# Minibinder design against the YcgL domain-containing protein PMI1171

The target was the YcgL domain-containing protein PMI1171 from Proteus mirabilis.

Target sequence: MKMICAIYRSTKRDQTYLYIEKKDDFSRIPEELLQSFGEPQFAMLLDLAQRQRLANADIEKVKQALTDQGFYLQVPPPVESMLNAYLDELKNSEKTE

Starting binder sequence: MKKLIKKFKKILKQIRRWIVFDKEEIAETKKEIKELKKKISPEDKELKEKLENLKNEYNFWKEEHKGNLQSEKNAKILIKLLKEELKKQ

Nothing was measured in the lab; every structure and outcome was a computed prediction.

1. Once Phe21 to Leu and Asn53 to Leu were made, the predicted interaction stayed about as strong as in the starting design, which remained the baseline. In the binder's first helix, Phe21 had rested on target Arg53, Leu54 and Ala55, and the smaller leucine kept only Arg53 and Ala55. In the second helix, Leu53 gave up a hydrogen bond to the backbone of target Leu45. New hydrogen bonds elsewhere, to target Gln15 and Asn56, may have offset these losses.

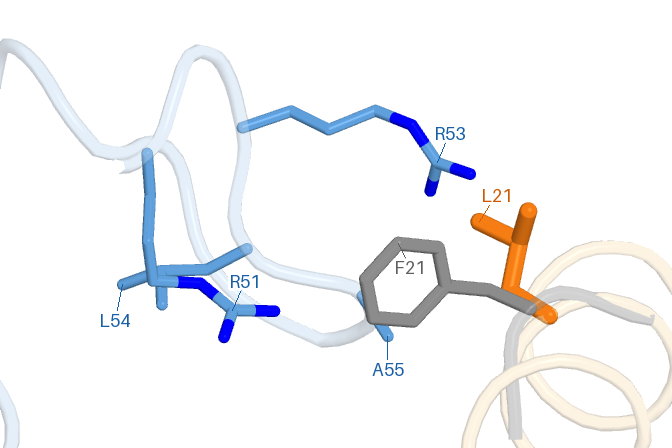
Phe21 to Leu, with the old side chain in gray, the new one in orange, and target Arg51, Arg53, Leu54 and Ala55 in blue. Throughout, dashed lines are the polar contacts of just the one model drawn; some don't hold up in repeat predictions, and the text doesn't count them.

2. For the variant with Asp22 to Thr and Gly67 to Val, predicted affinity fell relative to the baseline. Val67 leaned on target Gln15, which glycine had only grazed, while Thr22 lost a faint contact with target Asn56. Binder Ile77 also came off target Leu83, so the added bulk may have shifted the second helix.

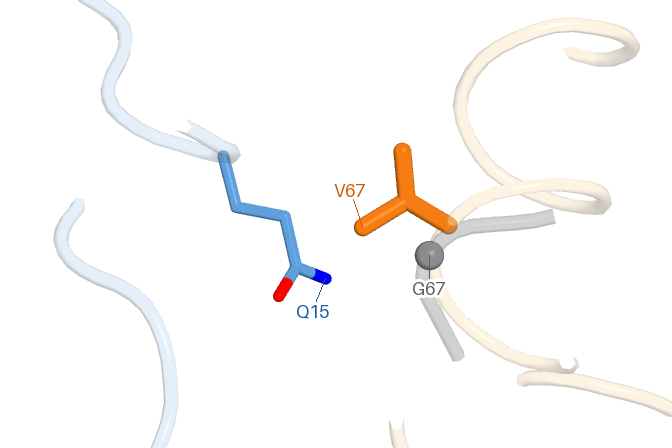
Gly67 to Val beside target Gln15.

3. Carrying Leu4 to Glu, Leu47 to Lys, Gly67 to Thr and Leu81 to Tyr, the binder formed a far weaker predicted interaction than the baseline. It could not be placed reliably on the target, leaving the new contacts unknown. Leu4 had lain against Met82 and Leu81 against Tyr86, both on a target helix. A charge beside that hydrophobic surface was one plausible cause.

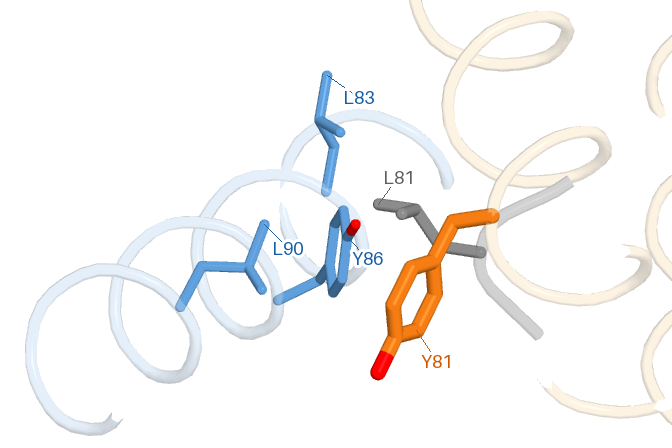
Leu81 to Tyr near target Leu83, Tyr86 and Leu90.

4. The combination of Ile11 to Thr, Asp22 to Leu, Phe60 to Lys and Ser71 to Thr was predicted to be highly detrimental. No dependable arrangement of the complex emerged. In the baseline, Ile11 had covered target Pro77, and Phe60 had covered Tyr17 and Met44 on the target's strands. Making both positions polar probably removed useful hydrophobic packing.

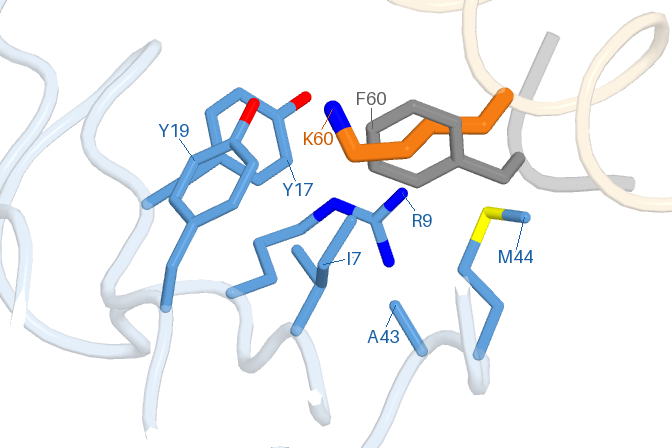
Phe60 to Lys among target Ile7, Arg9, Tyr17 and Met44.

5. The Phe60 to Arg form of the binder was predicted to grip the target far less tightly. This mutation alone left the binding mode uncertain. The patch formed by target Tyr17 and Met44 apparently suited a flat, nonpolar ring much better than a flexible cation, which nearby target Arg9 might also have repelled.

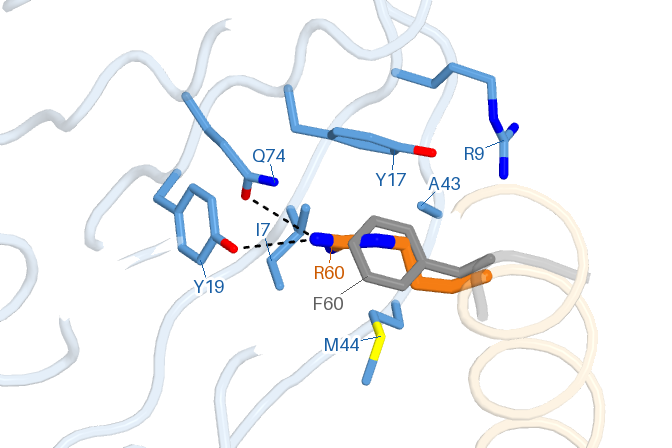
Phe60 to Arg among target Ile7, Arg9, Tyr17 and Met44.

6. Glu57 to Leu underperformed the baseline by a wide margin in the prediction. Glu57, in the second helix, had rested against target Met44, and the mutant gave no trustworthy complex to compare. Leucine would ordinarily suit a methionine neighbor, so that contact did not explain the loss.

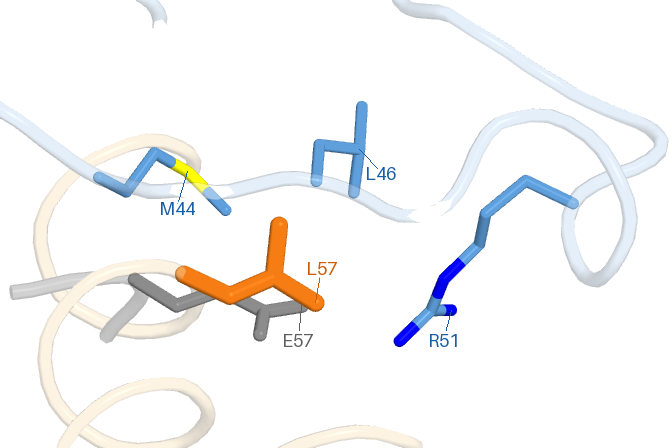
Glu57 to Leu near target Met44, Leu46 and Arg51.

7. Once Asn74 to Tyr and Leu82 to Phe were made, the predicted interaction was greatly strengthened, and this design became the baseline. Asn74 had reached only target Leu83, whereas Tyr74 spread across target Val79, Glu80 and Leu83. Leu82 had lacked a steady partner, but Phe82 met target Met82 and Tyr86. The two rings probably covered the target helix more fully, though neither was tested alone.

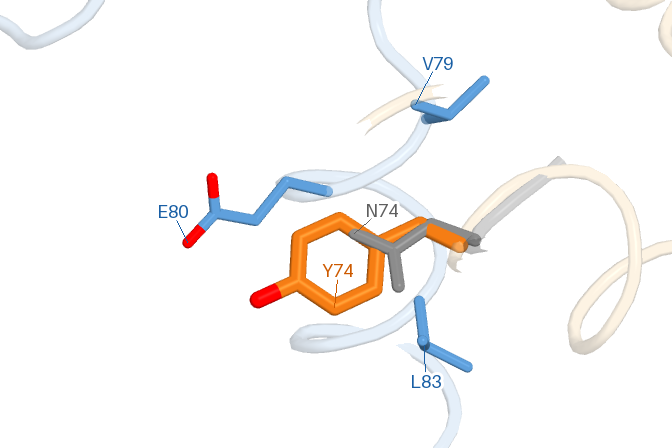
Asn74 to Tyr beside target Val79, Glu80 and Leu83.

8. For the variant with Phe21 to Leu, Glu57 to Asp, Glu64 to Arg and Leu78 to Met, predicted affinity dropped. In the new baseline, Glu57 had formed a salt bridge with target Arg51, which the shorter aspartate lost. Leu21 again missed target Leu54, while Met78 kept leucine's partners. Arg64 added hydrogen bonds to target Tyr19 and the backbone of target Ala55, but these did not rescue the set.

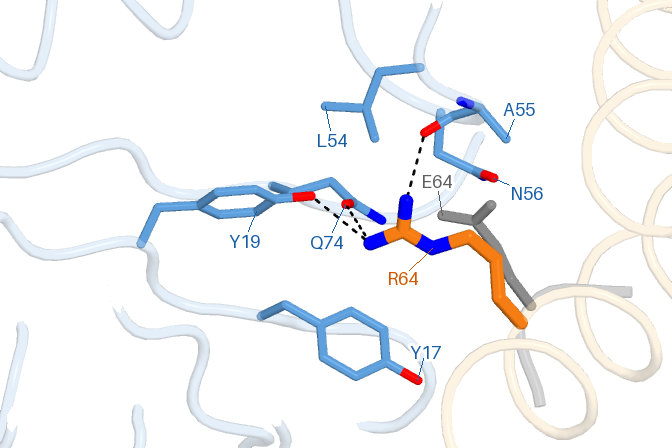
Glu64 to Arg among target Tyr19, Ala55, Asn56 and Gln74.

9. Carrying Phe21 to Asp, Asp22 to Phe, Glu64 to Ser and Tyr74 to Gln, the binder formed a much weaker modelled interaction than the baseline. Asp21 traded most of its packing on the target loop for a salt bridge with target Arg53, and Gln74 merely brushed target Val79. Phe22 settled on target Ala55 and Asn56, and Ser64 bonded to target Tyr17 in place of Gln74. Losing two well-seated rings may have outweighed the new contacts.

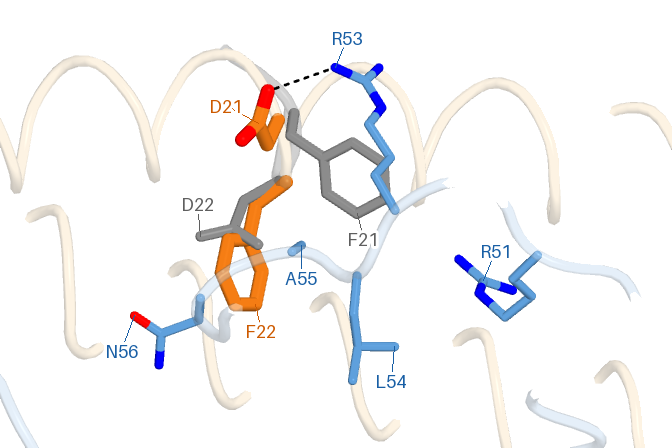
Phe21 to Asp and Asp22 to Phe along target Arg53, Leu54, Ala55 and Asn56.

10. Glu64 to Gln was predicted to be beneficial and was carried into the baseline. Like the glutamate, Gln64 lay against target Asn56 and hydrogen bonded to target Gln74, but it added packing and a hydrogen bond with target Tyr17. A neutral amide can both donate and accept hydrogen bonds and costs less to bury than a carboxylate. That probably explained the gain, which came despite some lost contacts at binder Trp18 and Phe21.

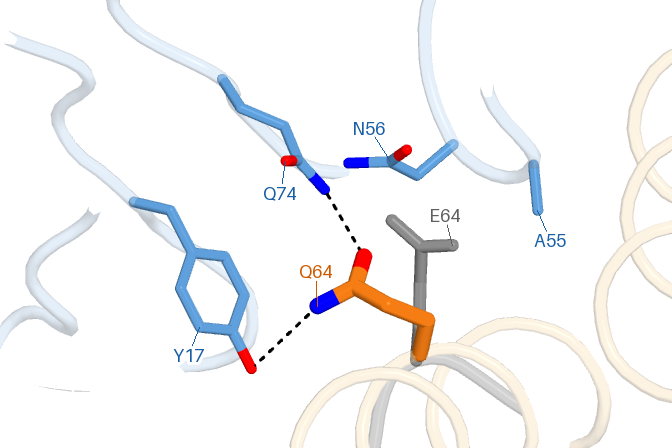
Glu64 to Gln among target Tyr17, Ala55, Asn56 and Gln74.

11. The form with Phe8 to Tyr, Trp18 to Asp, Asp22 to Asn and His65 to Leu was predicted to grip more tightly and became the baseline. Asp18 kept tryptophan's contacts with target Ala55 and Asn56 and added a hydrogen bond to the latter's backbone. Tyr8 stayed on target Val79 and Met82, Asn22 only skimmed the loop, and position 65 had no stable contact before or after. Binder Asn68 gained a hydrogen bond to target Asn56, while Gln64 lost its bond to target Tyr17. Better bonding around the loop may have helped, but no single mutation could be credited.

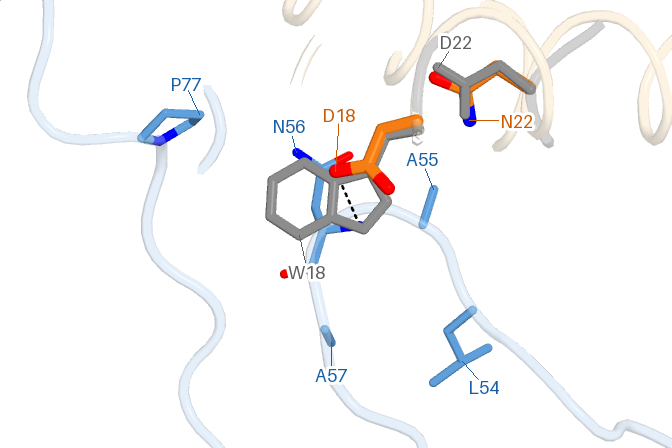
Trp18 to Asp and Asp22 to Asn near target Ala55, Asn56 and Pro77.

12. The set of Phe21 to Lys, Ser71 to Asp, Leu78 to Ile and Leu81 to Tyr fell far short of the baseline in predicted binding. Lys21 lost target Arg53 and Leu54, perhaps repelled by the arginine. Ile78 lost target Met82, and Tyr81 moved from target Tyr86 to Leu83, while Asp71 preserved the hydrogen bond to target Gln15. Packing thus suffered on both the target's loop and its helix.

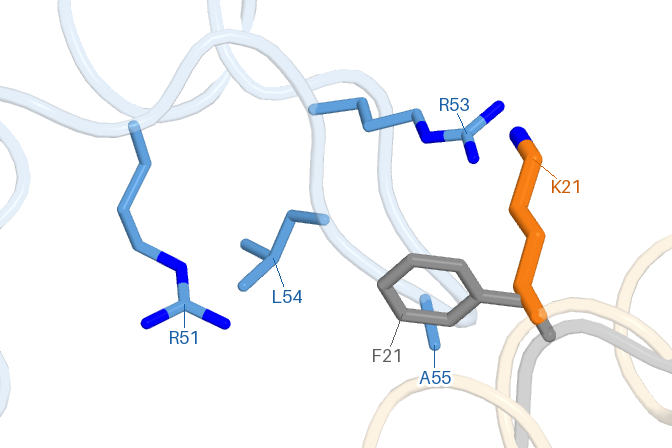
Phe21 to Lys beside target Arg51, Arg53, Leu54 and Ala55.

13. Once the binder received Asn56 to Asp, Phe60 to Asn, Gln64 to Leu and Asn68 to Leu, the predicted interaction was severely undermined. Asn60 bonded to target Arg9 but left target Ile7 and Tyr17, and Leu68 could not keep the hydrogen bond to target Asn56. Asp56 stayed on target Met44, and Leu64 pressed against target Tyr17 and Asn56. Given round 5, the missing ring at position 60 was a likely contributor.

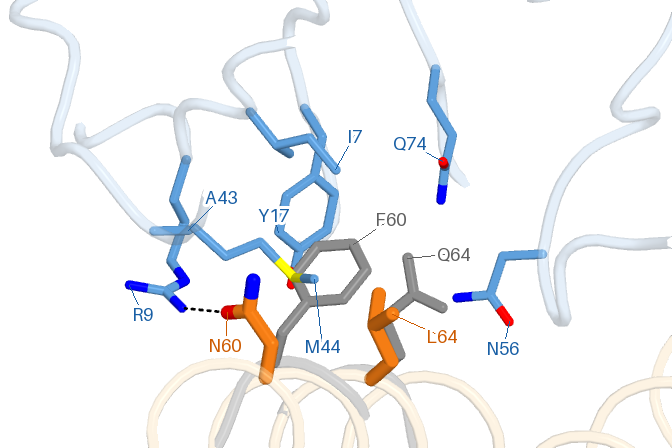
Phe60 to Asn and Gln64 to Leu among target Ile7, Arg9, Tyr17, Met44 and Asn56.

14. For Glu57 to Leu, now made on the current baseline, predicted affinity fell. Leucine retained the contact with target Met44 but lost the salt bridge to target Arg51, and no other contact changed. This suggested that the glutamate's charge mattered, and the aspartate in round 8 hinted that its length did too.

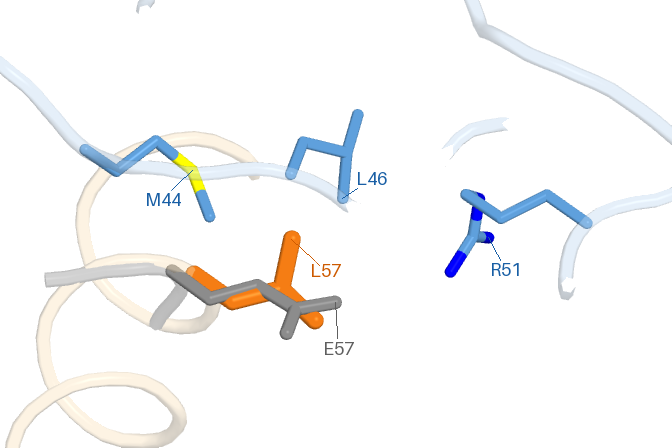
Glu57 to Leu beside target Met44, Leu46 and Arg51.

15. Carrying Asp18 to Trp, Asn22 to Leu, Tyr74 to Asn and Glu85 to His, the binder roughly matched the baseline in predicted strength, and the mutations were not kept. Trp18 lost the backbone hydrogen bond to target Asn56, and Asn74 held only target Leu83. In exchange, Leu22 rested on target Ala55 and His85 bonded to target Tyr86. Either gains and losses cancelled, or Asp18 and Tyr74 had contributed little to the earlier improvements.

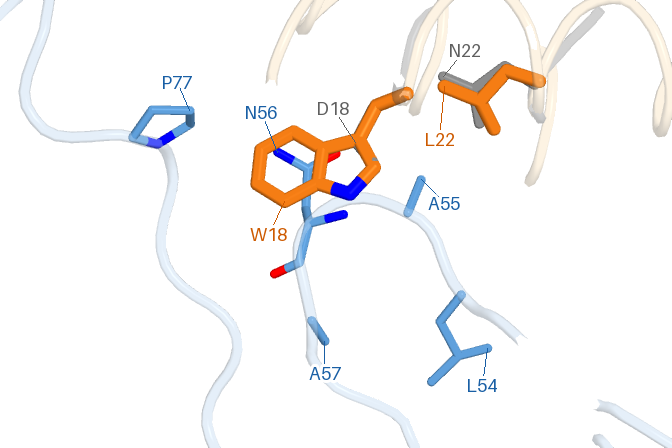
Asp18 to Trp and Asn22 to Leu near target Ala55, Asn56 and Pro77.

16. The combination of Ile15 to Val, Asp18 to Lys, Tyr74 to Asn and Leu78 to Ile was computed to be strongly detrimental. Val15 still met target Pro77, but Lys18 lost target Asn56 and Asn74 reached only target Val79. Both Ile78 and the unchanged Phe82 lost target Met82. Since Asn74 had been tolerated in round 15, suspicion fell more on Lys18 and on the beta-branched Ile78, also present in round 12.

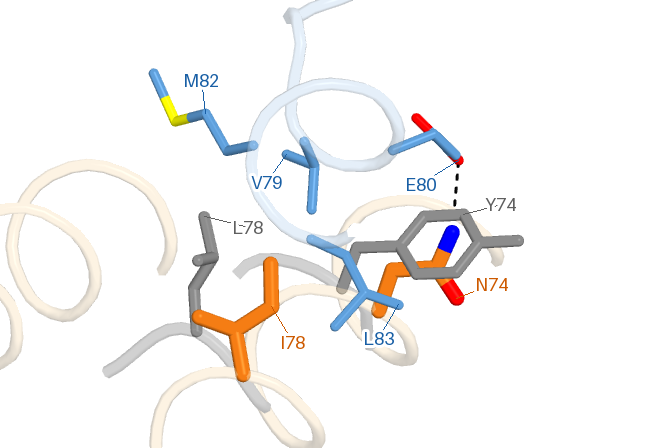
Leu78 to Ile and Tyr74 to Asn along target Val79, Glu80, Met82 and Leu83.

17. The form with Phe21 to Trp, Glu57 to Asp, Glu63 to Lys and Gln64 to Arg was expected to hold the target less tightly. Asp57 lost the salt bridge to target Arg51, and Lys63 replaced the one to target Arg9 with a pairing of like charges. Trp21 kept phenylalanine's loop contacts, and Arg64 bonded to target Gln74 and the backbone of target Ala55. The broken charge pairs therefore seemed the likeliest cause.

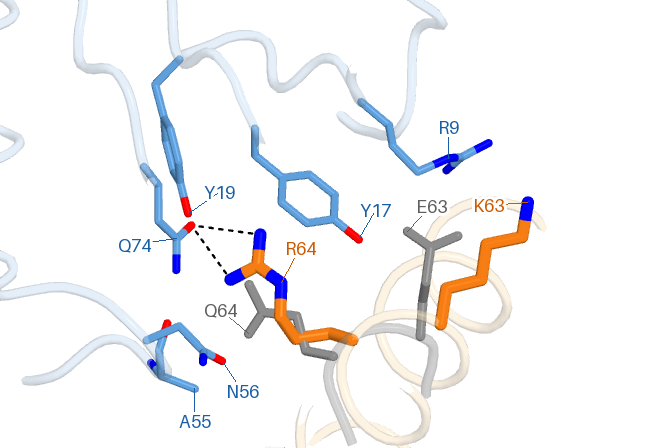
Gln64 to Arg and Glu63 to Lys among target Arg9, Tyr17, Ala55 and Gln74.

18. Phe60 to Ile with Tyr74 to Ala greatly underperformed the baseline in the prediction. Ile60 sat on target Ala43 and Met44, no longer reaching Ile7 or Tyr17. Ala74 kept target Glu80 but lost Val79 and Leu83. Shrinking both rings probably thinned the hydrophobic cover on two separate patches.

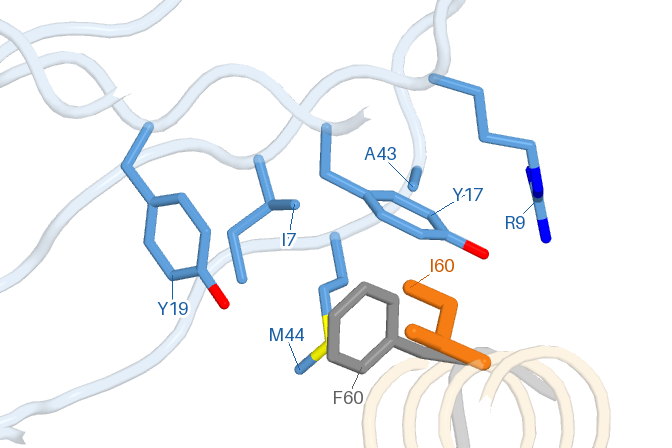
Phe60 to Ile among target Ile7, Tyr17, Ala43 and Met44.

19. Once Ile11 to Val, Phe60 to Ile, Ser71 to Tyr and Glu85 to Ile were made, the predicted interaction was weakened. Ile60 again missed target Ile7 and Tyr17, and Val11 came away from target Pro78. Tyr71 swapped a hydrogen bond to target Gln15 for packing across target Gln15, Pro76, Pro77 and Val79, while Ile85 settled on target Tyr86. That added packing, or the retained Tyr74, may have made the loss milder than in round 18.

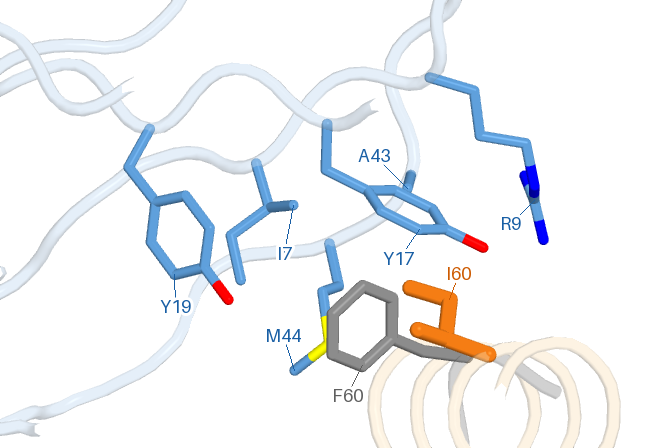
Phe60 to Ile near target Ile7, Tyr17, Ala43 and Met44.

The best design was the one from round 11, predicted to bind far better than the start. It carried Asn74 to Tyr and Leu82 to Phe from round 7, Glu64 to Gln from round 10, and its own Phe8 to Tyr, Trp18 to Asp, Asp22 to Asn and His65 to Leu.

Final binder sequence: MKKLIKKYKKILKQIRRDIVFNKEEIAETKKEIKELKKKISPEDKELKEKLENLKNEYNFWKEQLKGNLQSEKYAKILIKLFKEELKKQ

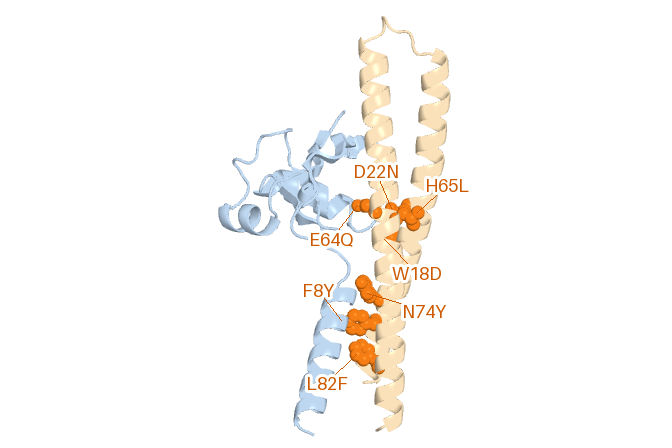
The final complex, with the target in pale blue, the binder in pale orange and side chains that differ from the start as orange spheres.

Overall, the predictions favored broad hydrophobic cover of target Val79, Met82, Leu83 and Tyr86. Binder Tyr8, Tyr74, Ala75, Ile77, Leu78, Leu81 and Phe82 supplied it, with Ile11 and Ile15 on the adjoining target prolines. The largest gain came from aromatic rings at 74 and 82 together, although Tyr74 was replaceable in one combination. On the target's strands, the predictions favored phenylalanine at binder position 60, spanning target Ile7, Tyr17 and Met44, and neutral glutamine over glutamate at 64. They also favored glutamates at 57 and 63, paired with target Arg51 and Arg9 respectively. The target loop from Arg53 to Asn56 accepted phenylalanine or leucine at binder position 21, and aspartate or tryptophan at 18.

The clearest things to avoid were replacing Phe60 and removing the charge of Glu57. Isoleucine at 78, tyrosine at 81, a charge at 21 and lysine at 18 or 63 also appeared only in designs predicted to be weaker, though always alongside other mutations. Extra polar contacts generally did not make up for lost hydrophobic packing or broken salt bridges.